Researcher: How does this 67-residue minibinder sit on its target, a hydrogenase maturation protease from unclassified Chloroflexota?

Target: MGKFVVGIGNVLLRDEGIGCHVVHALEESALADVEIIDGGTCPDVLQLLGDADKLVIVDAVEGGGMPGQIYRFRPEDITLERKLVLSLHDTSLTDSLRLMQLWHNVGETVIIGVEPRELSWGLELSPELQERMPQIIHAILEELNNTNPKGEMKC

Starting design: MRERLKRMIRRLDRDLERLERLMDFVRRRGEDSGEYARELADRILRRAEAEYAALRALRDRIEAALQ

Predicted structure:
């Protein structure tokens, strides 16, 4: 089993593409033992991954914060905190994550959401989100390196 | 500009191909699944089919604009 980073979004709608832009930047880093996937506009592509030790999903999330705000949460937080987090893909992501739990063995899933500013037609991120790219990438790397509860221990 | 539209088409083609693979996988795996998983799979298939149709229509419109 391995580690995955999946970017979700629509790169034709500026900041809605933040997940895709982030994973393209990560691909340039050539991370070992991490599969980086541009998932496009459909979070249901998660079903194509198979089993995973760690899954990091990056997506635009309208959470009521300032543009560029970074949210970190788990799938169960979506179910419990539905009214606090407004997601552009809320229903679709929920279905996909539930089916992942039924069809695959997934150790840990973390969603990194980024508050958008510009959702009009265009290929470019807003300046606000472009400026936040290093912090978004840092958050992803922290999750990839940091949260291995007991991978080395089998009793 | 023309190069920007060509980049959009290439991205749309990649997304369309992935949706095809998704629909094939979900259809196959859903046939062997219990009732709840089949229900989720059916919702995913309906969304993927709608998305595919929308992206294909957009792709065709952009291609027509290039000609």

Modeller: It lays two helices against the protease. The first runs from target D38 past C42 and V45 to W103, while the second returns over target L102 and L99 to the acidic D95 and D44. All structures and outcomes here are computed rather than measured, so real binding may differ.

Researcher: What does R18E/L40M do? Binder R18 hydrogen-bonds to the target's D38 backbone and touches V45, while binder L40 meets target D95, R98 and L99.

Modeller: Predicted affinity is about the same, so the starting design stays. E18 only grazes target L48, and M40 keeps D95 and R98. Binder R4 and L58 pick up target E124 and W121, without net benefit.

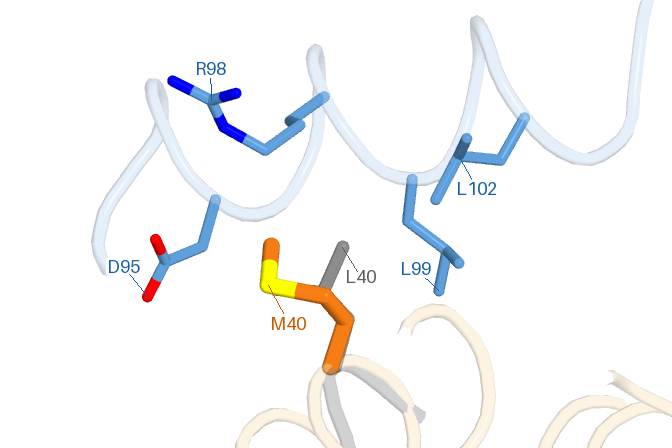
L40M beside target D95, R98, L99 and L102, with the old side chain gray, the new one orange and target residues blue. Throughout, dashed lines are the polar contacts of just the one model drawn; some don't hold up in repeat predictions, and the text doesn't count them.

Researcher: And R7Q, where the arginine has no steady target contact?

Modeller: Predicted affinity holds level. Glutamine finds no lasting partner either.

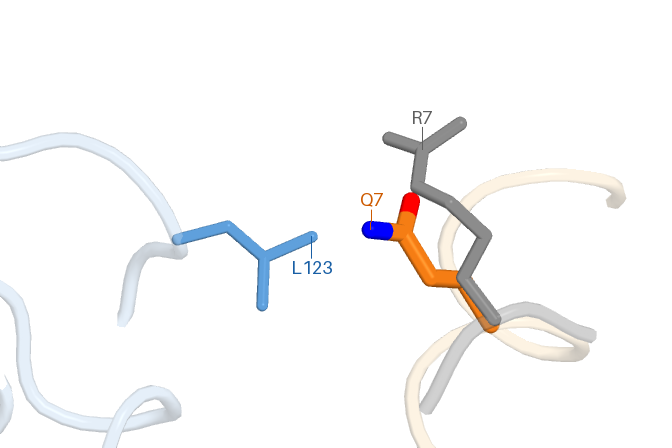
R7Q near target L123.

Researcher: What about D15E/L22F? Binder D15 has no stable contact, but L22 rests against target D44, V45 and Q47.

Modeller: That gives a large predicted loss, and the binder cannot be placed reliably. Phenylalanine may crowd the interface, though either substitution could be responsible.

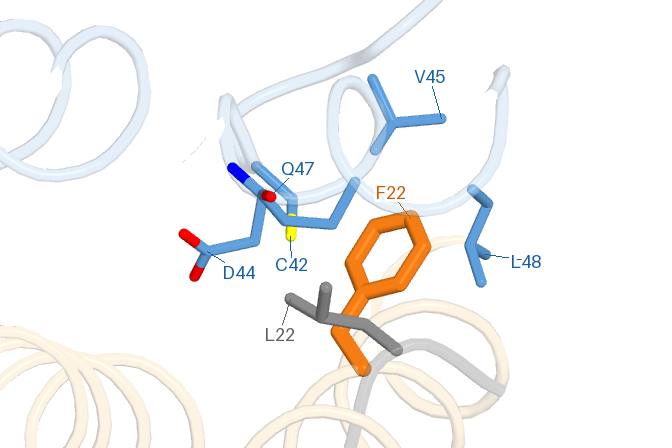
L22F among target C42, D44, V45, Q47 and L48.

Researcher: Does R7L, replacing that unengaged arginine with a hydrophobic residue, change anything?

Modeller: Predicted affinity is essentially unchanged. Leucine also makes no steady contact, suggesting a tolerant position.

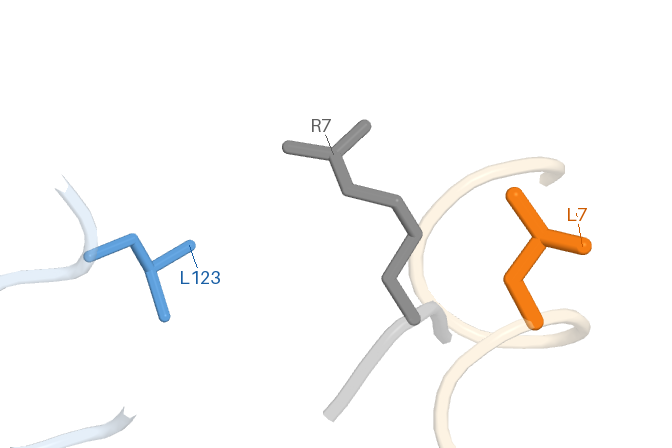
R7L near target L123.

Researcher: How does V26F fare? The valine touches target Q47 and W103.

Modeller: Predicted affinity is lower, and the binding arrangement becomes uncertain. The space probably suits valine better than a bulky ring.

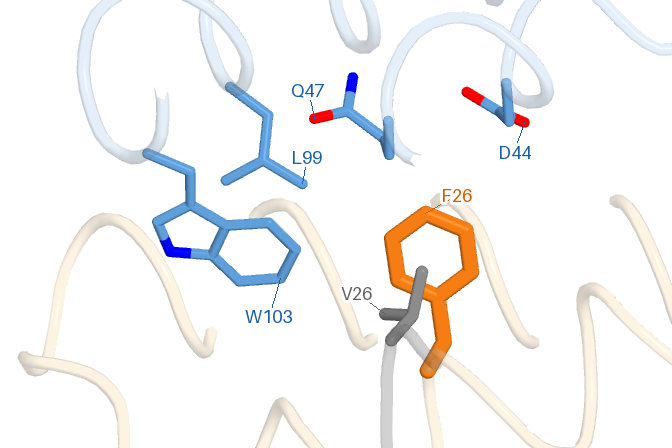
V26F beside target D44, Q47, L99 and W103.

Researcher: What about R18L, replacing the arginine that reaches target V45 and the D38 backbone?

Modeller: It brings a large predicted gain and becomes the running best. L18 lies against target G39 and V45, where a compact hydrophobic side chain seems to fit better than charged arginine or glutamate. Binder R4, L12 and L58 also engage target E124, L12 and W121, respectively.

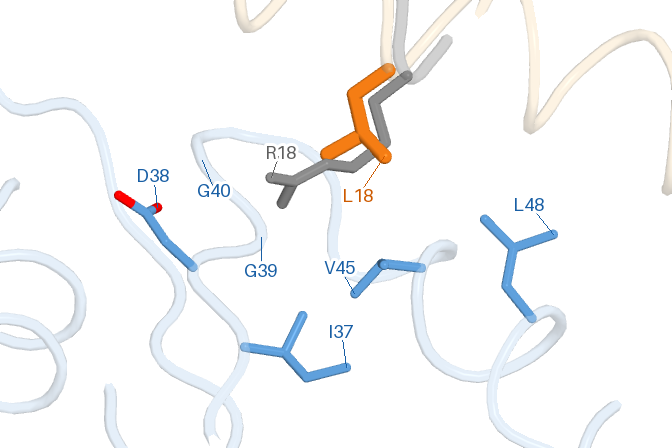
R18L among target D38, G39, G40, V45 and L48.

Researcher: On that background, what does L12K/L22F do? Binder L12 touches the target's own L12, and binder L22 now meets target C42 and D44.

Modeller: Predicted affinity is far lower, with no dependable placement. Charge at a hydrophobic contact and extra bulk at position 22 could both contribute.

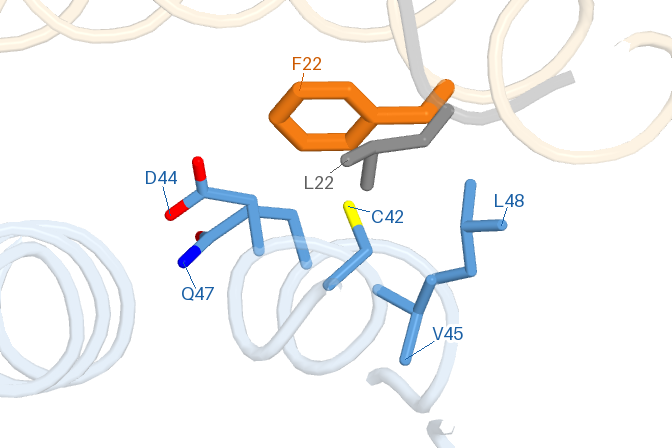
L22F beside target C42, D44, V45, Q47 and L48.

Researcher: And R4N/D15H? Binder R4 forms a salt bridge with target E124, while D15 skims target G40.

Modeller: The predicted loss is large. N4 has no steady partner, and H15 only brushes target G39 and G40. Binder M8 loses target L12 and L123, and R11 loses target V11, despite new contacts farther along the helix. Histidine may be displacing that helix, but its effect is not isolated.

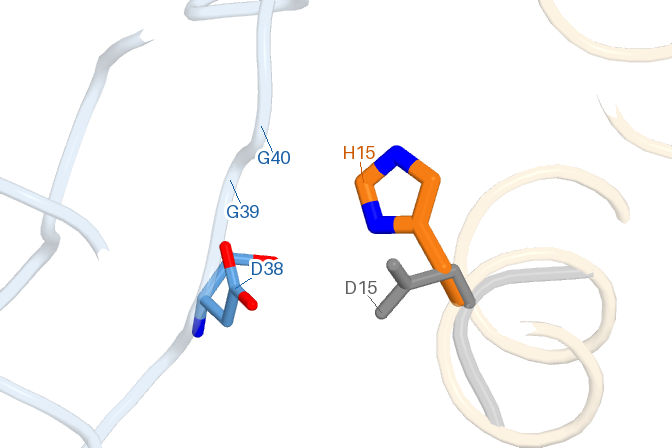
D15H near target D38, G39 and G40, with the old binder laid onto the new pose.

Researcher: What of R4H/L22K, changing the partners of target E124 and of C42 and D44?

Modeller: Predicted affinity is much lower, and no clear bound arrangement emerges. Burying lysine's charge may be costly, even near an aspartate.

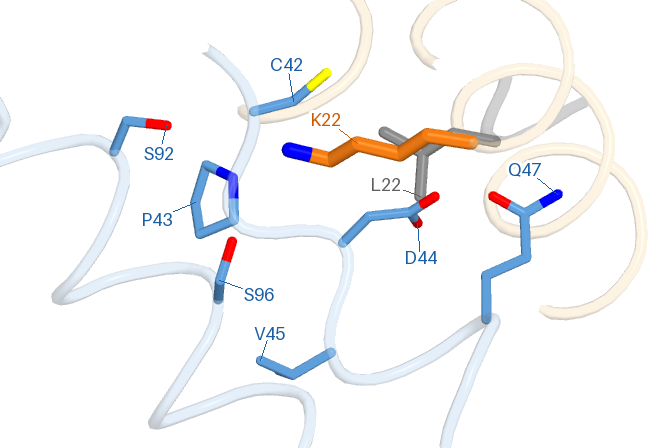
L22K among target C42, D44, V45 and Q47.

Researcher: How about L40F/A41P in the second helix? L40 contacts target D95, R98 and L99, and A41 touches target W103.

Modeller: There is a predicted loss. F40 meets target L99 and L102, and P41 keeps W103, but binder S33 loses its hydrogen bond to W103 and Y36 leaves L102. Proline may distort the helix, and the ring may add strain.

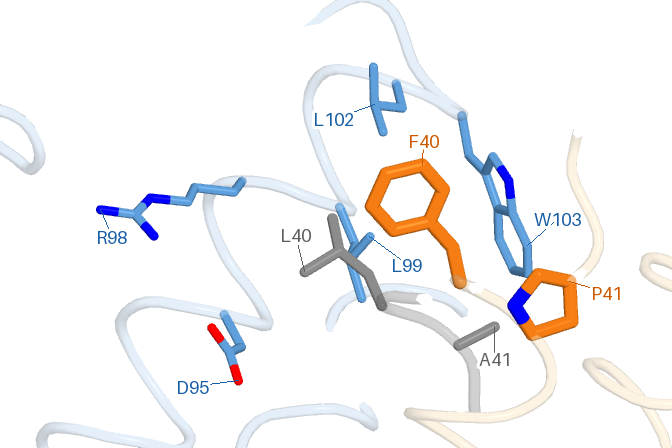
L40F/A41P beside target D95, R98, L99, L102 and W103.

Researcher: And R14A? That arginine lies against target D38 and hydrogen-bonds to its backbone.

Modeller: Predicted affinity hardly moves, so the running best stays. Alanine gives up both interactions, which suggests that arginine contributes little overall here.

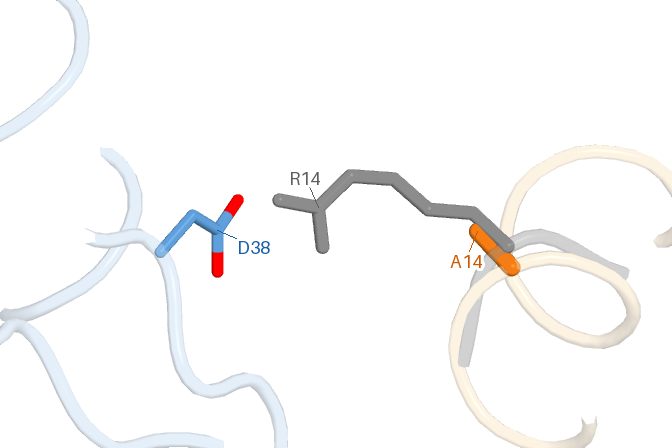
R14A beside target D38.

Researcher: What happens with V26W/Y36W? V26 sits against target Q47 and W103, and Y36 against target L102.

Modeller: This variant shows a large predicted loss. Both tryptophans keep those contacts and W26 adds target L99, but binder R29 and S33 lose their hydrogen bonds to target W103. Together with V26F, this points to crowding at position 26.

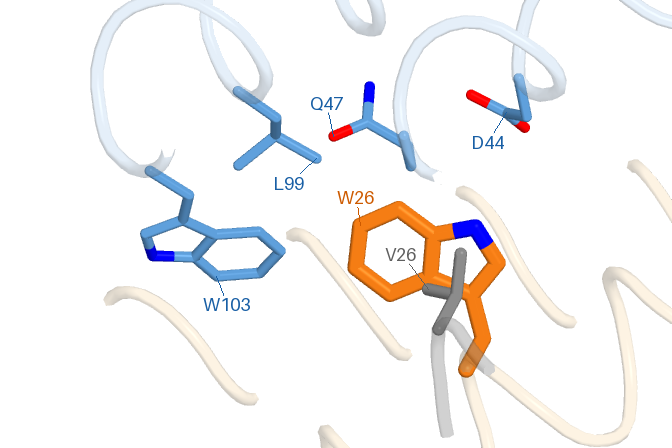
V26W among target D44, Q47, L99 and W103.

Researcher: And A37V/L40F? A37 lightly touches target L99, L102 and W103, beside L40 on target D95, R98 and L99.

Modeller: Predicted affinity is lower. V37 presses against target L102 and W103, while F40 trades D95 for L102, and binder R47 loses its packing against D95. The combined bulk may shift the helix.

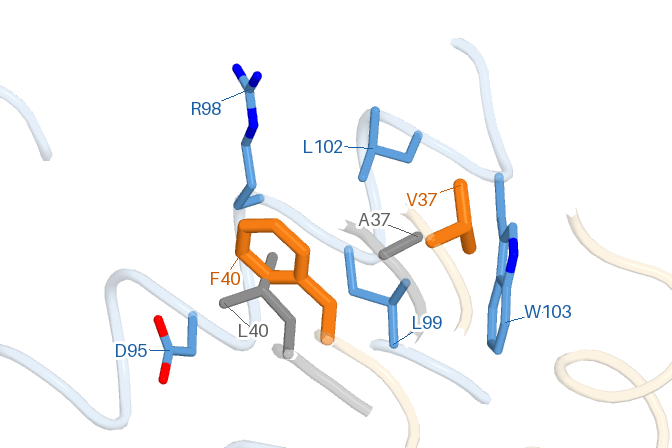
A37V/L40F beside target D95, R98, L99, L102 and W103.

Researcher: What about L22K/F25Y? L22 meets target C42 and D44, and F25 meets target Q47, L48 and W103.

Modeller: A large predicted loss follows. K22 hydrogen-bonds to the backbone of target G39 and C42, and Y25 keeps the ring's contacts. However, binder L18 loses target V45, and V26 and A41 lose target W103. The new bonds probably cannot repay charge burial and disrupted packing.

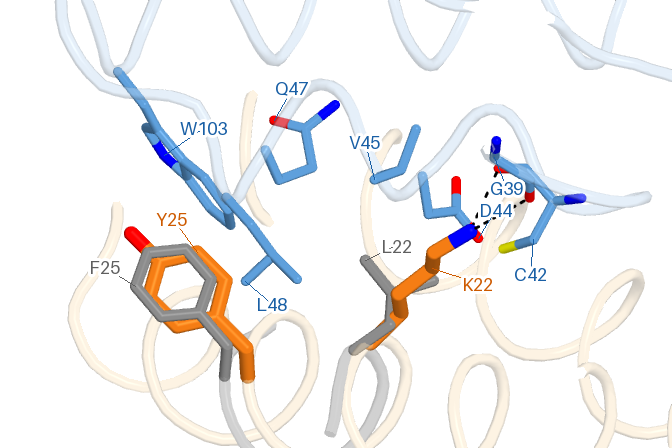
L22K/F25Y among target G39, C42, D44, Q47, L48 and W103.

Researcher: How does L40F/I44Y do? Both old residues touch target D95 and L99, with L40 also reaching target R98 and I44 reaching target D44.

Modeller: Predicted affinity is far lower, and the binder's position is unresolved. Two aromatic rings may be more than this face can accommodate.

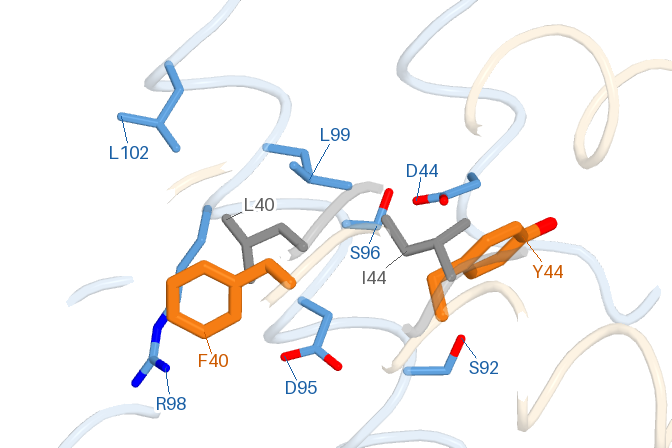
L40F/I44Y near target D44, D95, R98, L99 and L102.

Researcher: And R4T/I44A? R4 pairs with target E124, and I44 contacts target D44, D95 and L99.

Modeller: Predicted affinity is higher, making this the running best. T4 just grazes target L123, A44 just grazes target D44, and binder A37 settles against target L102. These mostly lighter contacts don't explain the result. Alanine may relieve crowding, but neither substitution can take the credit alone.

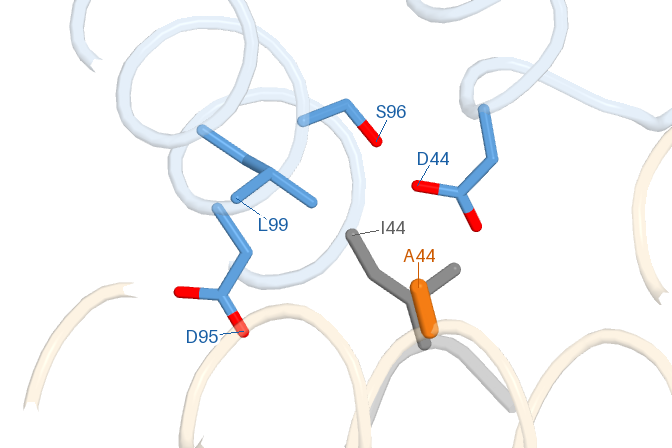
I44A beside target D44, D95, S96 and L99.

Researcher: From there, what does R14Y/Y36E do? R14 has a salt bridge and a backbone hydrogen bond to target D38, and Y36 leans on target R98 and L102.

Modeller: It yields a predicted gain, and both substitutions join the running best. Y14 lies against target D38 and keeps the backbone bond. E36 retains target L102 and forms a salt bridge with R98. That charge pairing plausibly helps, though tyrosine may contribute too.

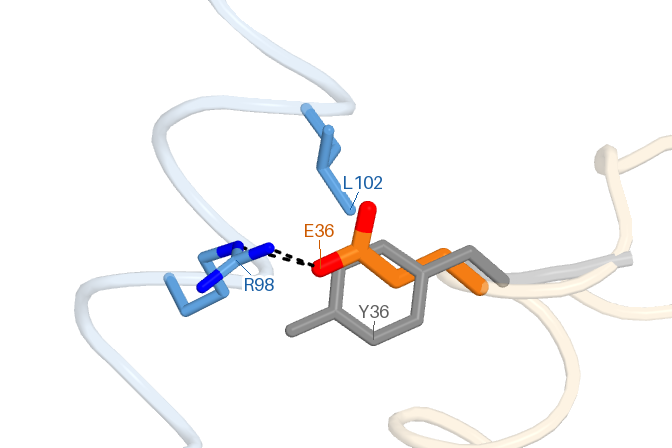
Y36E beside target R98 and L102.

Researcher: What about E51Q/L58V? E51 hydrogen-bonds to target T41, and L58 touches target W121.

Modeller: Predicted affinity is similar, so neither is kept. Q51 touches T41 without the hydrogen bond, and V58 still reaches W121, which may be enough.

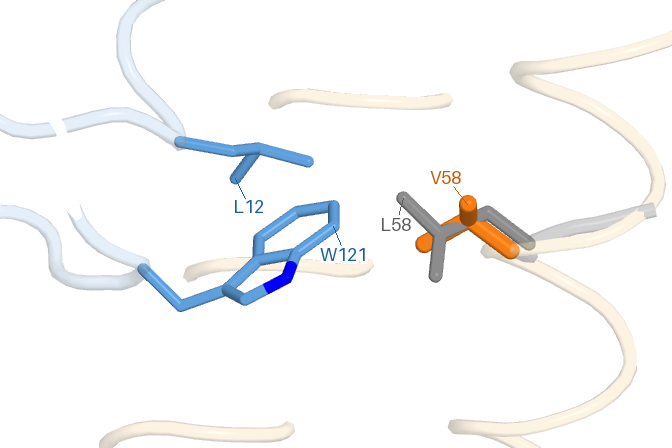
L58V near target L12 and W121.

Researcher: Which design is best overall?

Modeller: The one carrying R4T/R14Y/R18L/Y36E/I44A. Its interface is confidently modelled, and its predicted affinity is far higher than the starting design's.

Final design: MRETLKRMIRRLDYDLELLERLMDFVRRRGEDSGEEARELADRALRRAEAEYAALRALRDRIEAALQ

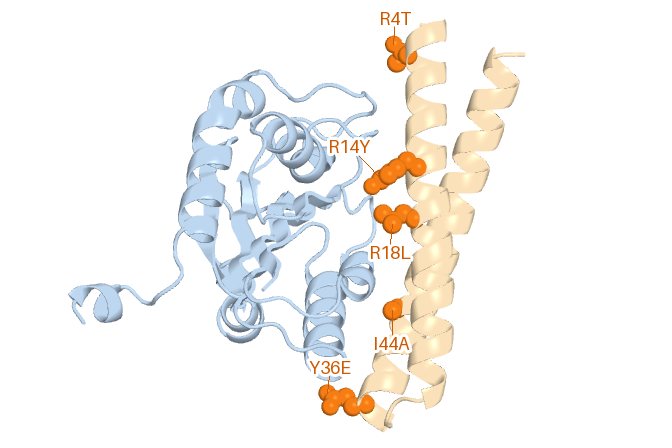
The final complex, with the target pale blue, the binder pale orange and side chains that differ from the start as orange spheres.

Researcher: So what does this target want from a binder?

Modeller: The predictions favor a closely fitting hydrophobic face on the first helix. Leucine at binder position 18, against target G39 and V45, has the clearest support. Binder L22 covers target C42 and D44, while F25 and V26 meet target Q47 and W103, with binder R29 and S33 hydrogen-bonding to that tryptophan.

On the second helix, the favored design has alanines at 37, 41 and 44 around L40. Its charges complement the target's, with binder E36 facing R98, R43 facing D95, and R47 facing D44 and D95. Tyrosine suits position 14, beside target D38, and position 7 appears tolerant.

The predictions argue against aromatic bulk at binder position 26. On evidence from paired substitutions only, they also disfavor phenylalanine or lysine at 22, rings at 40 and 44, and proline at 41. Extra contacts seem to offer little when they disturb the neighboring fit.